# Design review: a nanobody against a DUF596 domain-containing protein

The starting design is a 121-residue nanobody with no reliably modelled position on its target, a DUF596 domain-containing protein from Gammaproteobacteria.

Target sequence: MHPAEFSFADRREIFFWALTRLLKEGRIKLAKHGKFLEGSVDEQVERFRQAFPKTEEEMEDGIWFFDESCPGGAVWVLEDGSLEWT

Starting design: QVQLQESGGGLVQPGGSLRLSCAASGRTISGATVSWFRQAPGKEREFVATAFGYNSAAFYADSVQGRFTVSRDNAKNTVYLQMNSLKPEDTAVYYCAIDSGGFFGFGPLYWGQGTQVTVSS

Here is the predicted structure of the unmutated complex.
Amino acid sequence: MHPAEFSFADRREIFFWALTRLLKEGRIKLAKHGKFLEGSVDEQVERFRQAFPKTEEEMEDGIWFFDESCPGGAVWVLEDGSLEWT
Amino acid sequence: QVQLQESGGGLVQPGGSLRLSCAASGRTISGATVSWFRQAPGKEREFVATAFGYNSAAFYADSVQGRFTVSRDNAKNTVYLQMNSLKPEDTAVYYCAIDSGGFFGFGPLYWGQGTQVTVSS
């Protein structure tokens, strides 16, 4: 990775890399309206890519993650198997 | 006001180790994304590592993968960067930044003041 600066595009790619890794490792699950998202990790990440804002302004400083268009929110899977809802 | 203070920098021989600290005040680091960056003289700021959320999954730049480890101590409101097998190329001012946009980030970044790391050849 050769970022000349830490741009919105750089932050976006780091986010998707990290999301994919966390999901594949079982460290995180995605949920919306109290229900875990269905589908494979790749399908869930692709839904996120398709819905993700194309501009930094549309992210509204992170508020977009609470918008209805966001596919899901994080539920952290702790080492003892318990869940930490956000 | 969110404030970050880096510490733990210094002069070290190649192959040596340092542990940097990033102490936060004004908000909890619990649930926040905290990242490390570095800047060498005459170069642009470079991403080093990110610690995500409560049970930090970590993401590392290729240049430090396998040598650097991030960790957090929520009780001390502090994030650490353990740097092993240091090389002259790691010489830089190291900054931490906290992302105010919740667990997934994309909020404003708040930067620390930096701590100098010098790896003498």

The structures and binding effects described here, however plausible, are computed rather than measured. Numbering is sequential along each chain and follows no antibody scheme. All mutations are in the binder.

## F59Y and F103W

Together, F59Y in CDR2 and F103W in CDR3 are predicted to strengthen binding. The nanobody now takes a defined position, with its Tyr59 against target Trp17 and its Trp103 against target Phe15, Ala74 and Trp76. Either ring may help anchor it. This variant becomes the running best.

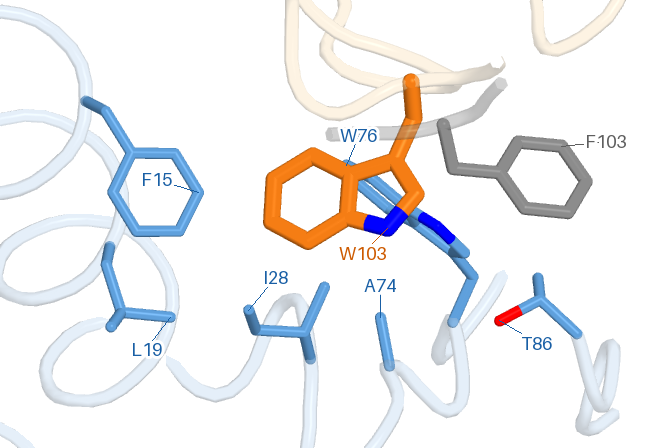
F103W, with the old side chain gray, the new one orange, and target residues including Phe15, Ala74 and Trp76 blue. The close-ups each come from a single predicted structure, whose polar contacts are dashed; some don't hold up in repeat predictions, and the text doesn't count them.

## F104L and G107M

With F104L and G107M in CDR3, computed binding goes down. In the running best, binder Phe104 meets target Phe15, Gly62, Phe65 and Phe66, while Gly107 grazes target Asp61. The variant cannot be placed reliably, perhaps through lost aromatic surface or a less flexible loop, and is dropped.

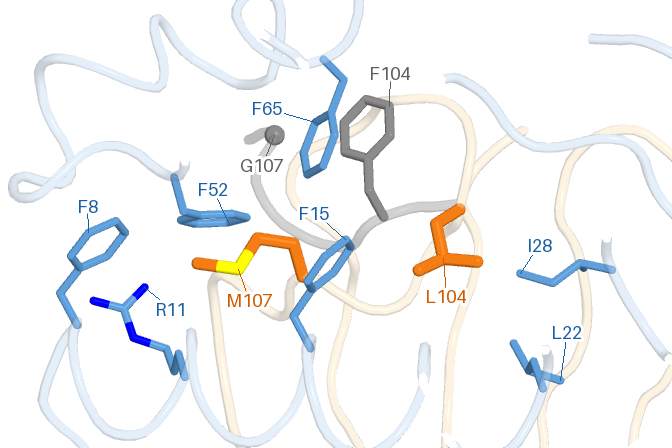
F104L and G107M, with target Arg11, Phe15 and Phe65.

## Y54R and F106M

The variant carrying Y54R in CDR2 and F106M in CDR3 is predicted to bind more tightly. Binder Tyr54 lies against target Trp76, Leu78 and Glu84; arginine keeps the Trp76 contact and forms a salt bridge with Glu84. Binder Met106 occupies much the same site as the phenylalanine, among target Phe8, Arg11, Phe15, Phe52 and Phe65. It adds target Arg12 but loses Met59 and a backbone hydrogen bond to Gly62.

Charge pairing and flexible hydrophobic packing may both help, though the whole nanobody also shifts, bringing its framework Arg45 and Phe47 onto target Phe6 and Trp17, respectively. Both mutations are kept.

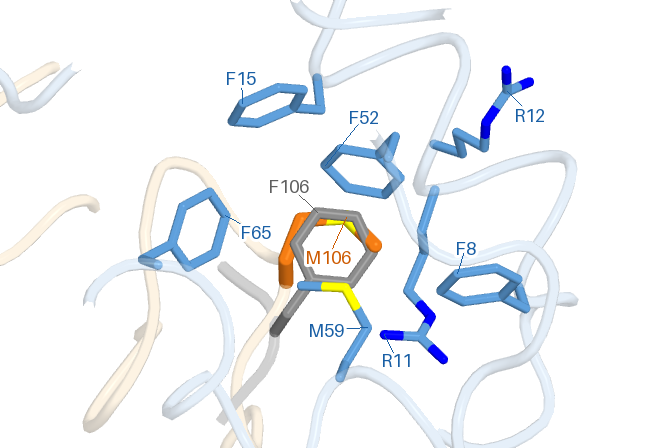
F106M, with target Phe8, Arg12, Phe15, Phe52 and Phe65.

## W103Y, F104Y and M106P

W103Y, F104Y and M106P are predicted to diminish binding greatly. All three replaced CDR3 residues touch target Phe15, and without them no dependable placement emerges. Hydroxyls may be costly in this oily patch, and proline may distort the loop. None is kept.

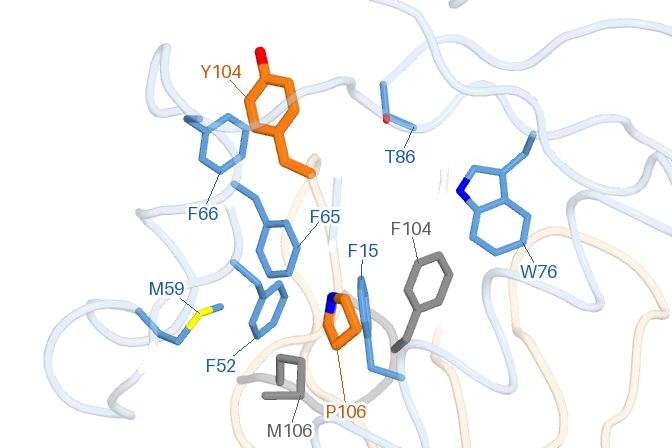
M106P and F104Y laid onto the earlier pose, with target Phe15, Phe65 and Trp76.

## Y59H and F104W

Computed binding falls sharply with Y59H and F104W. In the running best, binder Tyr59 rests on target Trp17 and hydrogen-bonds to target Glu25 and the backbone of Arg21 and Leu22. Binder Phe104 meets target Phe15, Leu19, Leu22 and Trp76. The variant has no settled position, so contacts cannot separate the two effects, and it is set aside.

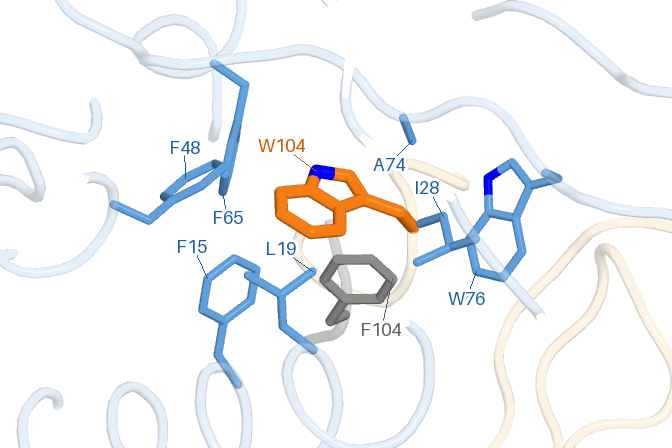
F104W laid onto the earlier pose, with target Phe15, Leu19 and Trp76.

## A57W, Y59L and L109W

Combining A57W and Y59L in CDR2 with L109W in CDR3 is predicted to weaken binding. Binder Trp57 reaches beyond target Arg27 to the stretch from Trp76 to Glu79, and binder Trp109 firms up a marginal contact with target Arg11. However, Leu59 cannot make tyrosine's hydrogen bonds, and binder Asn55 loses its bond to the target Arg27 backbone. These losses seem to outweigh the added packing, and the running best stands.

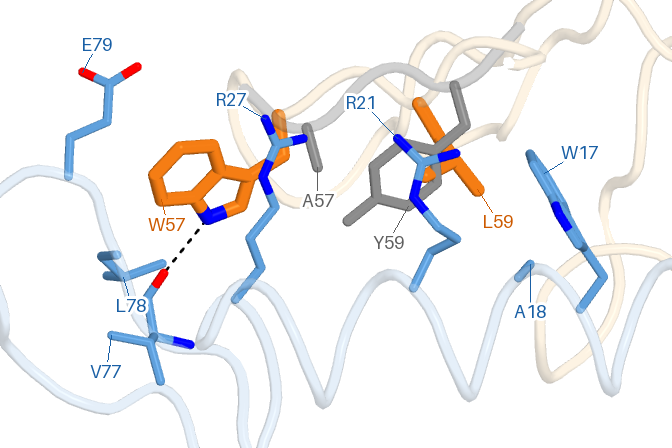
Y59L and A57W, with target Trp17, Arg21, Arg27 and Val77.

## N55R and G101H

With N55R in CDR2 and G101H in CDR3, the nanobody is predicted to bind far more weakly. Binder Asn55 hydrogen-bonds to the target backbone at Arg27 and Val77, a geometry that the longer arginine probably cannot match. Binder Gly101 has no consistent contact but may shape its loop. The variant lacks a clear binding mode and is discarded.

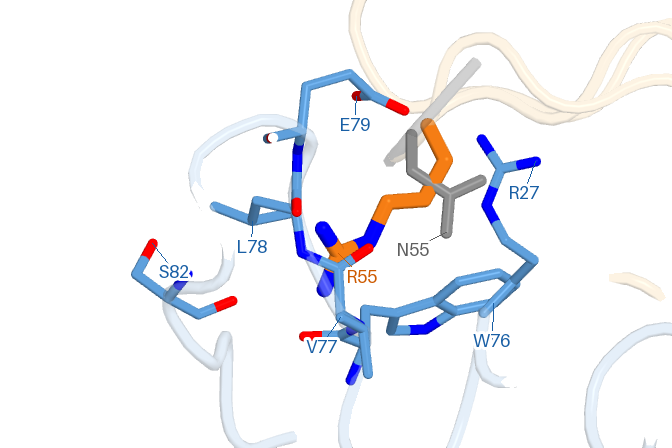
N55R laid onto the earlier pose, with target Arg27, Trp76 and Val77.

## A57I and L109T

A57I and L109T send computed binding steeply down. Binder Ala57 touches target Arg27, and Leu109 only brushes target Arg11. These modest contacts do not explain why the variant loses its defined position. Neither mutation is retained.

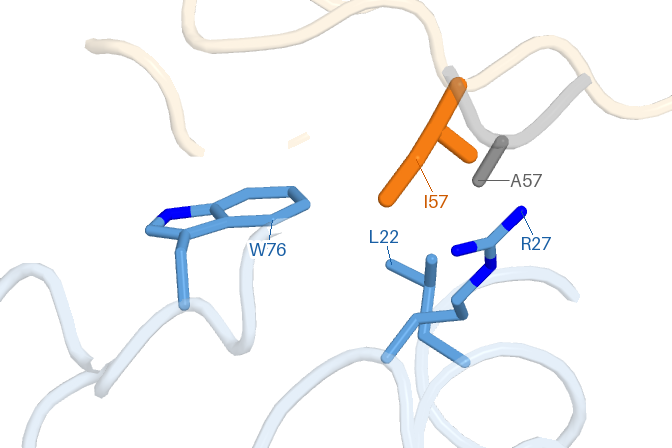
A57I, with target Leu22, Arg27 and Trp76.

## R54Y and N55R

Pairing R54Y with N55R is predicted to weaken binding severely. The pair removes the side chains that bond to target Glu84 and the backbone of Arg27 and Val77, and no reliable placement remains. Binder Tyr54 is compatible with an earlier pose, so suspicion falls more on Arg55, though neither is isolated. Both are dropped.

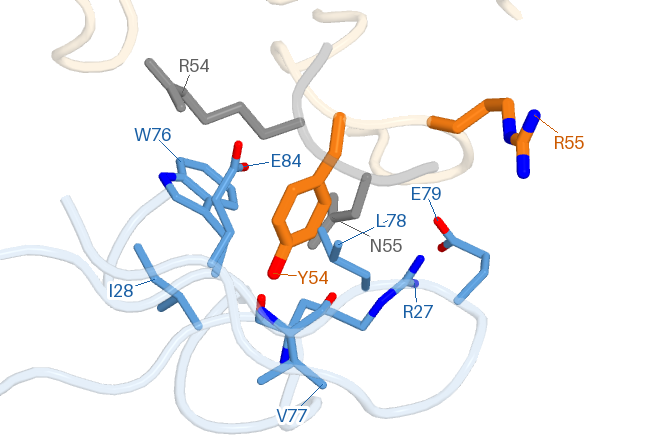
N55R and R54Y laid onto the earlier pose, with target Arg27, Val77 and Glu84.

## S56L and Y59F

Computed binding goes far down with S56L and Y59F in CDR2. Binder Ser56 hydrogen-bonds to target Arg27 and Glu79, whereas leucine finds no lasting partner. Binder Phe59 stays on the target helix around Trp17 but has no hydroxyl to bond with it. Either polar loss could be responsible, and the running best is unchanged.

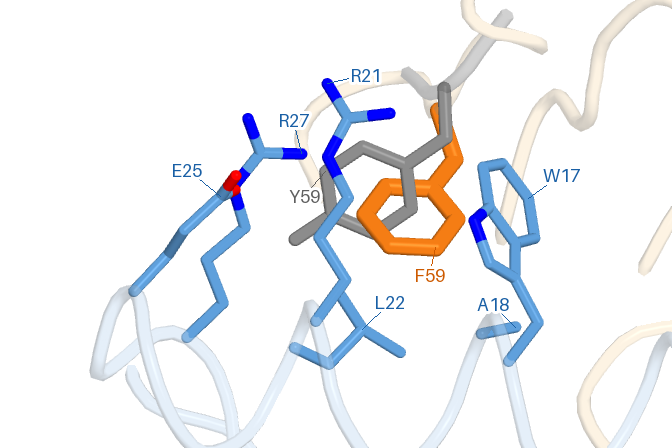
Y59F, with target Trp17, Arg21, Leu22 and Glu25.

## F52W, F104Y and P108D

The variant with F52W in CDR2 plus F104Y and P108D in CDR3 is predicted to bind much more weakly. Binder Phe52 and Phe104 both contact target Leu22 and Trp76, while Pro108 lies against target Asp61, which an aspartate might repel. With no trustworthy placement, that remains a guess. All three are discarded.

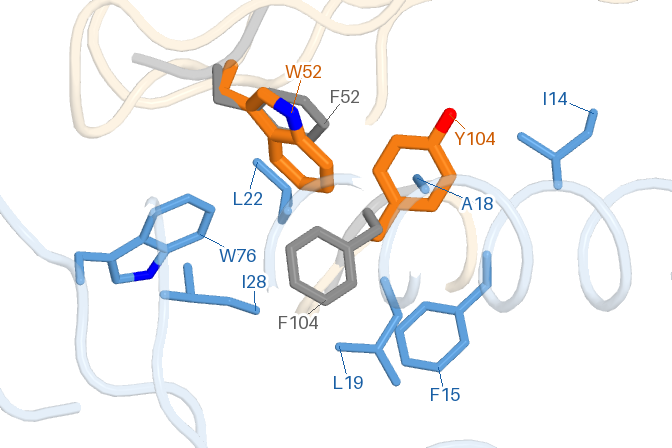
F104Y and F52W, with target Phe15, Leu22 and Trp76.

## S56G and Y59F

S56G with Y59F is predicted to diminish binding markedly. Binder Gly56 only skims target Arg27 and Glu79, and neighbouring Asn55 loses its bond to target Val77 while gaining a backbone bond to Arg27. Binder Phe59 keeps tyrosine's packing partners without its hydrogen bonds, again suggesting that CDR2 needs more than packing. Neither mutation carries forward.

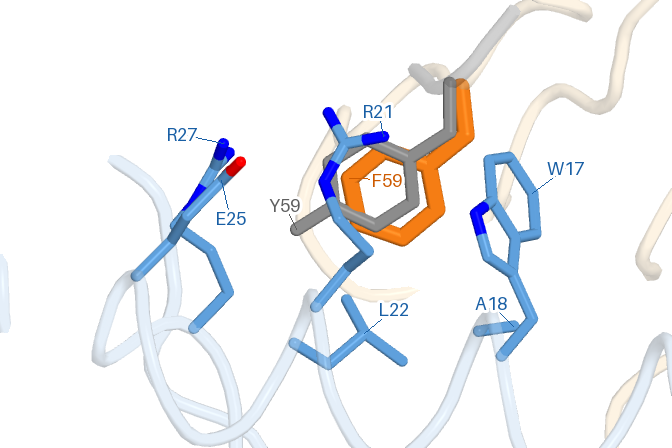
Y59F, shown beside target Trp17, Arg21 and Glu25.

## S56K, F104W and G105L

S56K, F104W and G105L are together predicted to boost binding. Binder Trp104 keeps phenylalanine's partners, adds target Ala18 and Ile28, and hydrogen-bonds to the target Phe15 backbone, presumably through its ring NH. Where binder Gly105 only grazes target Arg11, leucine contacts Arg11 and Ile14 and makes a backbone hydrogen bond to Arg11.

Binder Lys56 gives up serine's side-chain bonds but holds target Glu79 through its backbone. Binder Tyr59 loses its bonds to the target backbone but keeps the one to Glu25. The CDR3 gains plausibly dominate, so the earlier setback with F104W may reflect Y59H or the absence of these partner mutations. This variant becomes the running best.

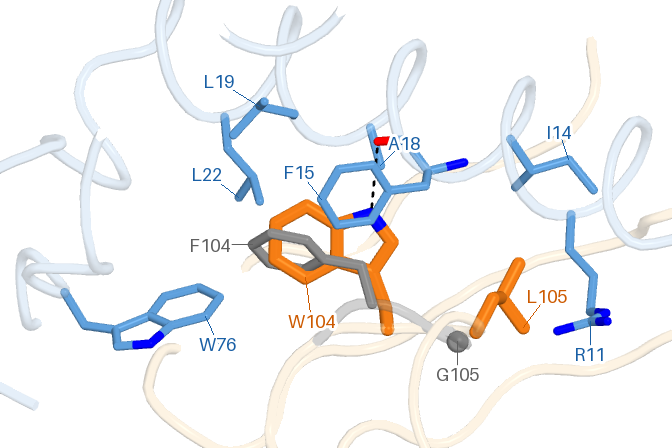
F104W and G105L, with target Arg11, Ile14, Phe15 and Ala18.

## F52S and Y59F

Computed binding drops heavily with F52S and Y59F. The binder loses both the ring that covers target Leu22 and Trp76 and the hydroxyl that bonds to target Glu25. Either loss could explain why it no longer settles into place. Both mutations are dropped.

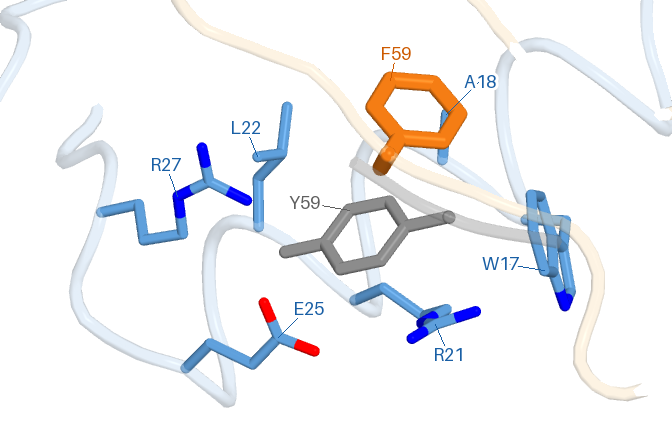
Y59F, with target Trp17, Ala18, Leu22 and Glu25.

## R54L and N55I

R54L and N55I are predicted to weaken binding greatly. Both new side chains still touch target Trp76, but the salt bridge to target Glu84 and the bonds to the Arg27 and Val77 backbone disappear. Binder Trp104 also loses its hydrogen bond. Hydrophobic contact appears a poor substitute here, and the running best stays.

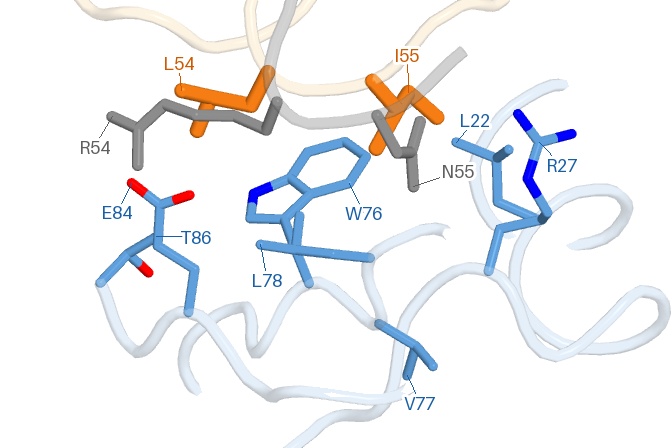
N55I and R54L, with target Arg27, Trp76 and Glu84.

## L105E and L109F

With L105E and L109F, the nanobody is predicted to bind more weakly. Binder Phe109 reaches target Phe6, but Glu105 lets go of target Arg11 and Ile14, forming no salt bridge despite arginine's opposite charge. Binder Trp104 again loses its hydrogen bond. These losses probably outweigh the new contact, and the variant is set aside.

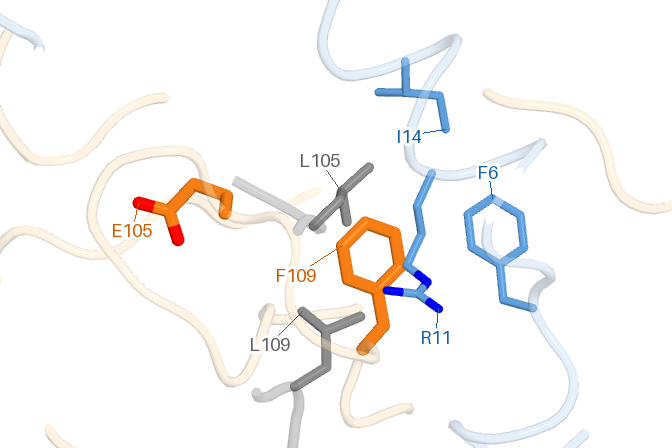
L105E and L109F, with target Phe6, Arg11 and Ile14.

## W103M and P108L

Computed binding goes up with W103M and P108L. Binder Met103 retains target Phe15, Phe65 and Ala74 but gives up Phe48 and Gly73, while Leu108 touches target Asp61 as proline does. The contacts do not explain the gain, though a more pliable loop might. Both mutations join the running best.

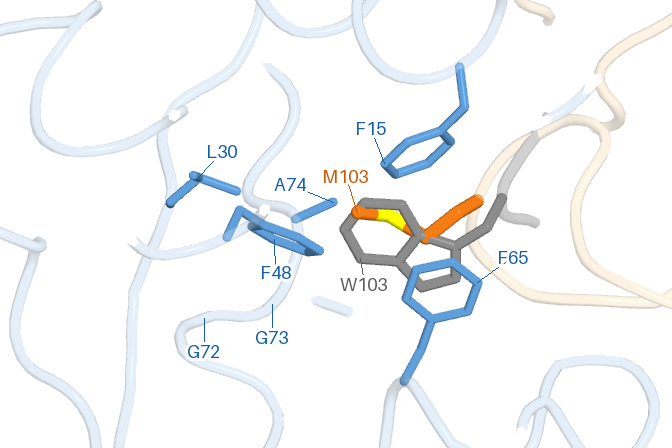
W103M, with target Phe15, Phe48, Phe65 and Ala74.

## Y59L, G107L and L108V

Y59L, G107L and L108V are predicted to diminish binding sharply. Binder Leu107 gains target Met59 and Phe65, but Val108 leaves target Asp61. In CDR2, Leu59 cannot bond to target Glu25, and Asn55 loses its hold on the target backbone. Added packing again seems unable to repay lost hydrogen bonds, and none of the three is kept.

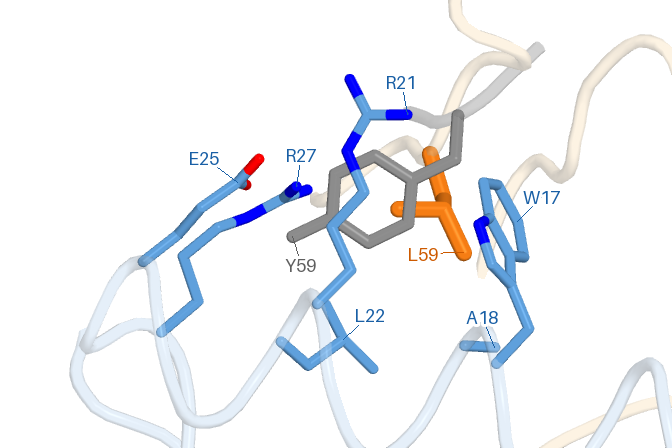
Y59L, with target Trp17, Arg21 and Glu25.

## The resulting design

The best design overall carries Y54R, S56K, F59Y, F103M, F104W, G105L, F106M and P108L. It is predicted to bind far more tightly than the starting design, with a confidently modelled interface.

Final sequence: QVQLQESGGGLVQPGGSLRLSCAASGRTISGATVSWFRQAPGKEREFVATAFGRNKAAYYADSVQGRFTVSRDNAKNTVYLQMNSLKPEDTAVYYCAIDSGGMWLMGLLYWGQGTQVTVSS

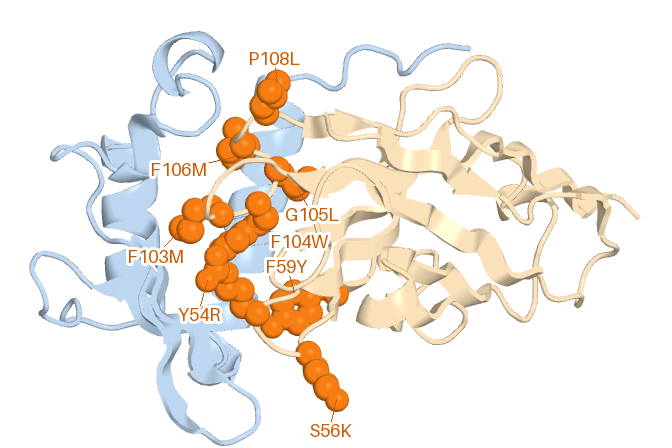
The whole final complex, with the target pale blue, the binder pale orange and side chains that differ from the start as orange spheres.

## What this target wants

Every variant combines mutations, so preferences at single positions are inferences. In CDR3, the predictions favor hydrophobic side chains around target Phe15: flexible methionines at binder positions 103 and 106, and a tryptophan at 104 that both packs and donates a hydrogen bond. Binder Leu105 adds contact with target Ile14, and Leu108 sits by target Asp61.

In CDR2, they favor specific polar partners: Arg54 for target Glu84, Asn55 for the target backbone at Arg27 and Val77, and Tyr59 for target Glu25. Binder position 56 accepts serine or lysine, both of which keep a backbone bond to target Glu79. Binder Phe52 covers target Leu22 and Trp76. The framework contributes through Phe37, Arg45 and Trp111 on target Phe6 and through Phe47 on target Ile14 and Trp17, though no variant tests these positions.

The predictions disfavor trading CDR2 hydrogen bonds for hydrophobic bulk, and every variant that replaces binder Tyr59, Asn55 or Phe52 fares worse. They also argue, less directly, against tyrosine or leucine at 104, proline at 106, acidic residues at 105 or 108, and larger side chains at 57 or 107.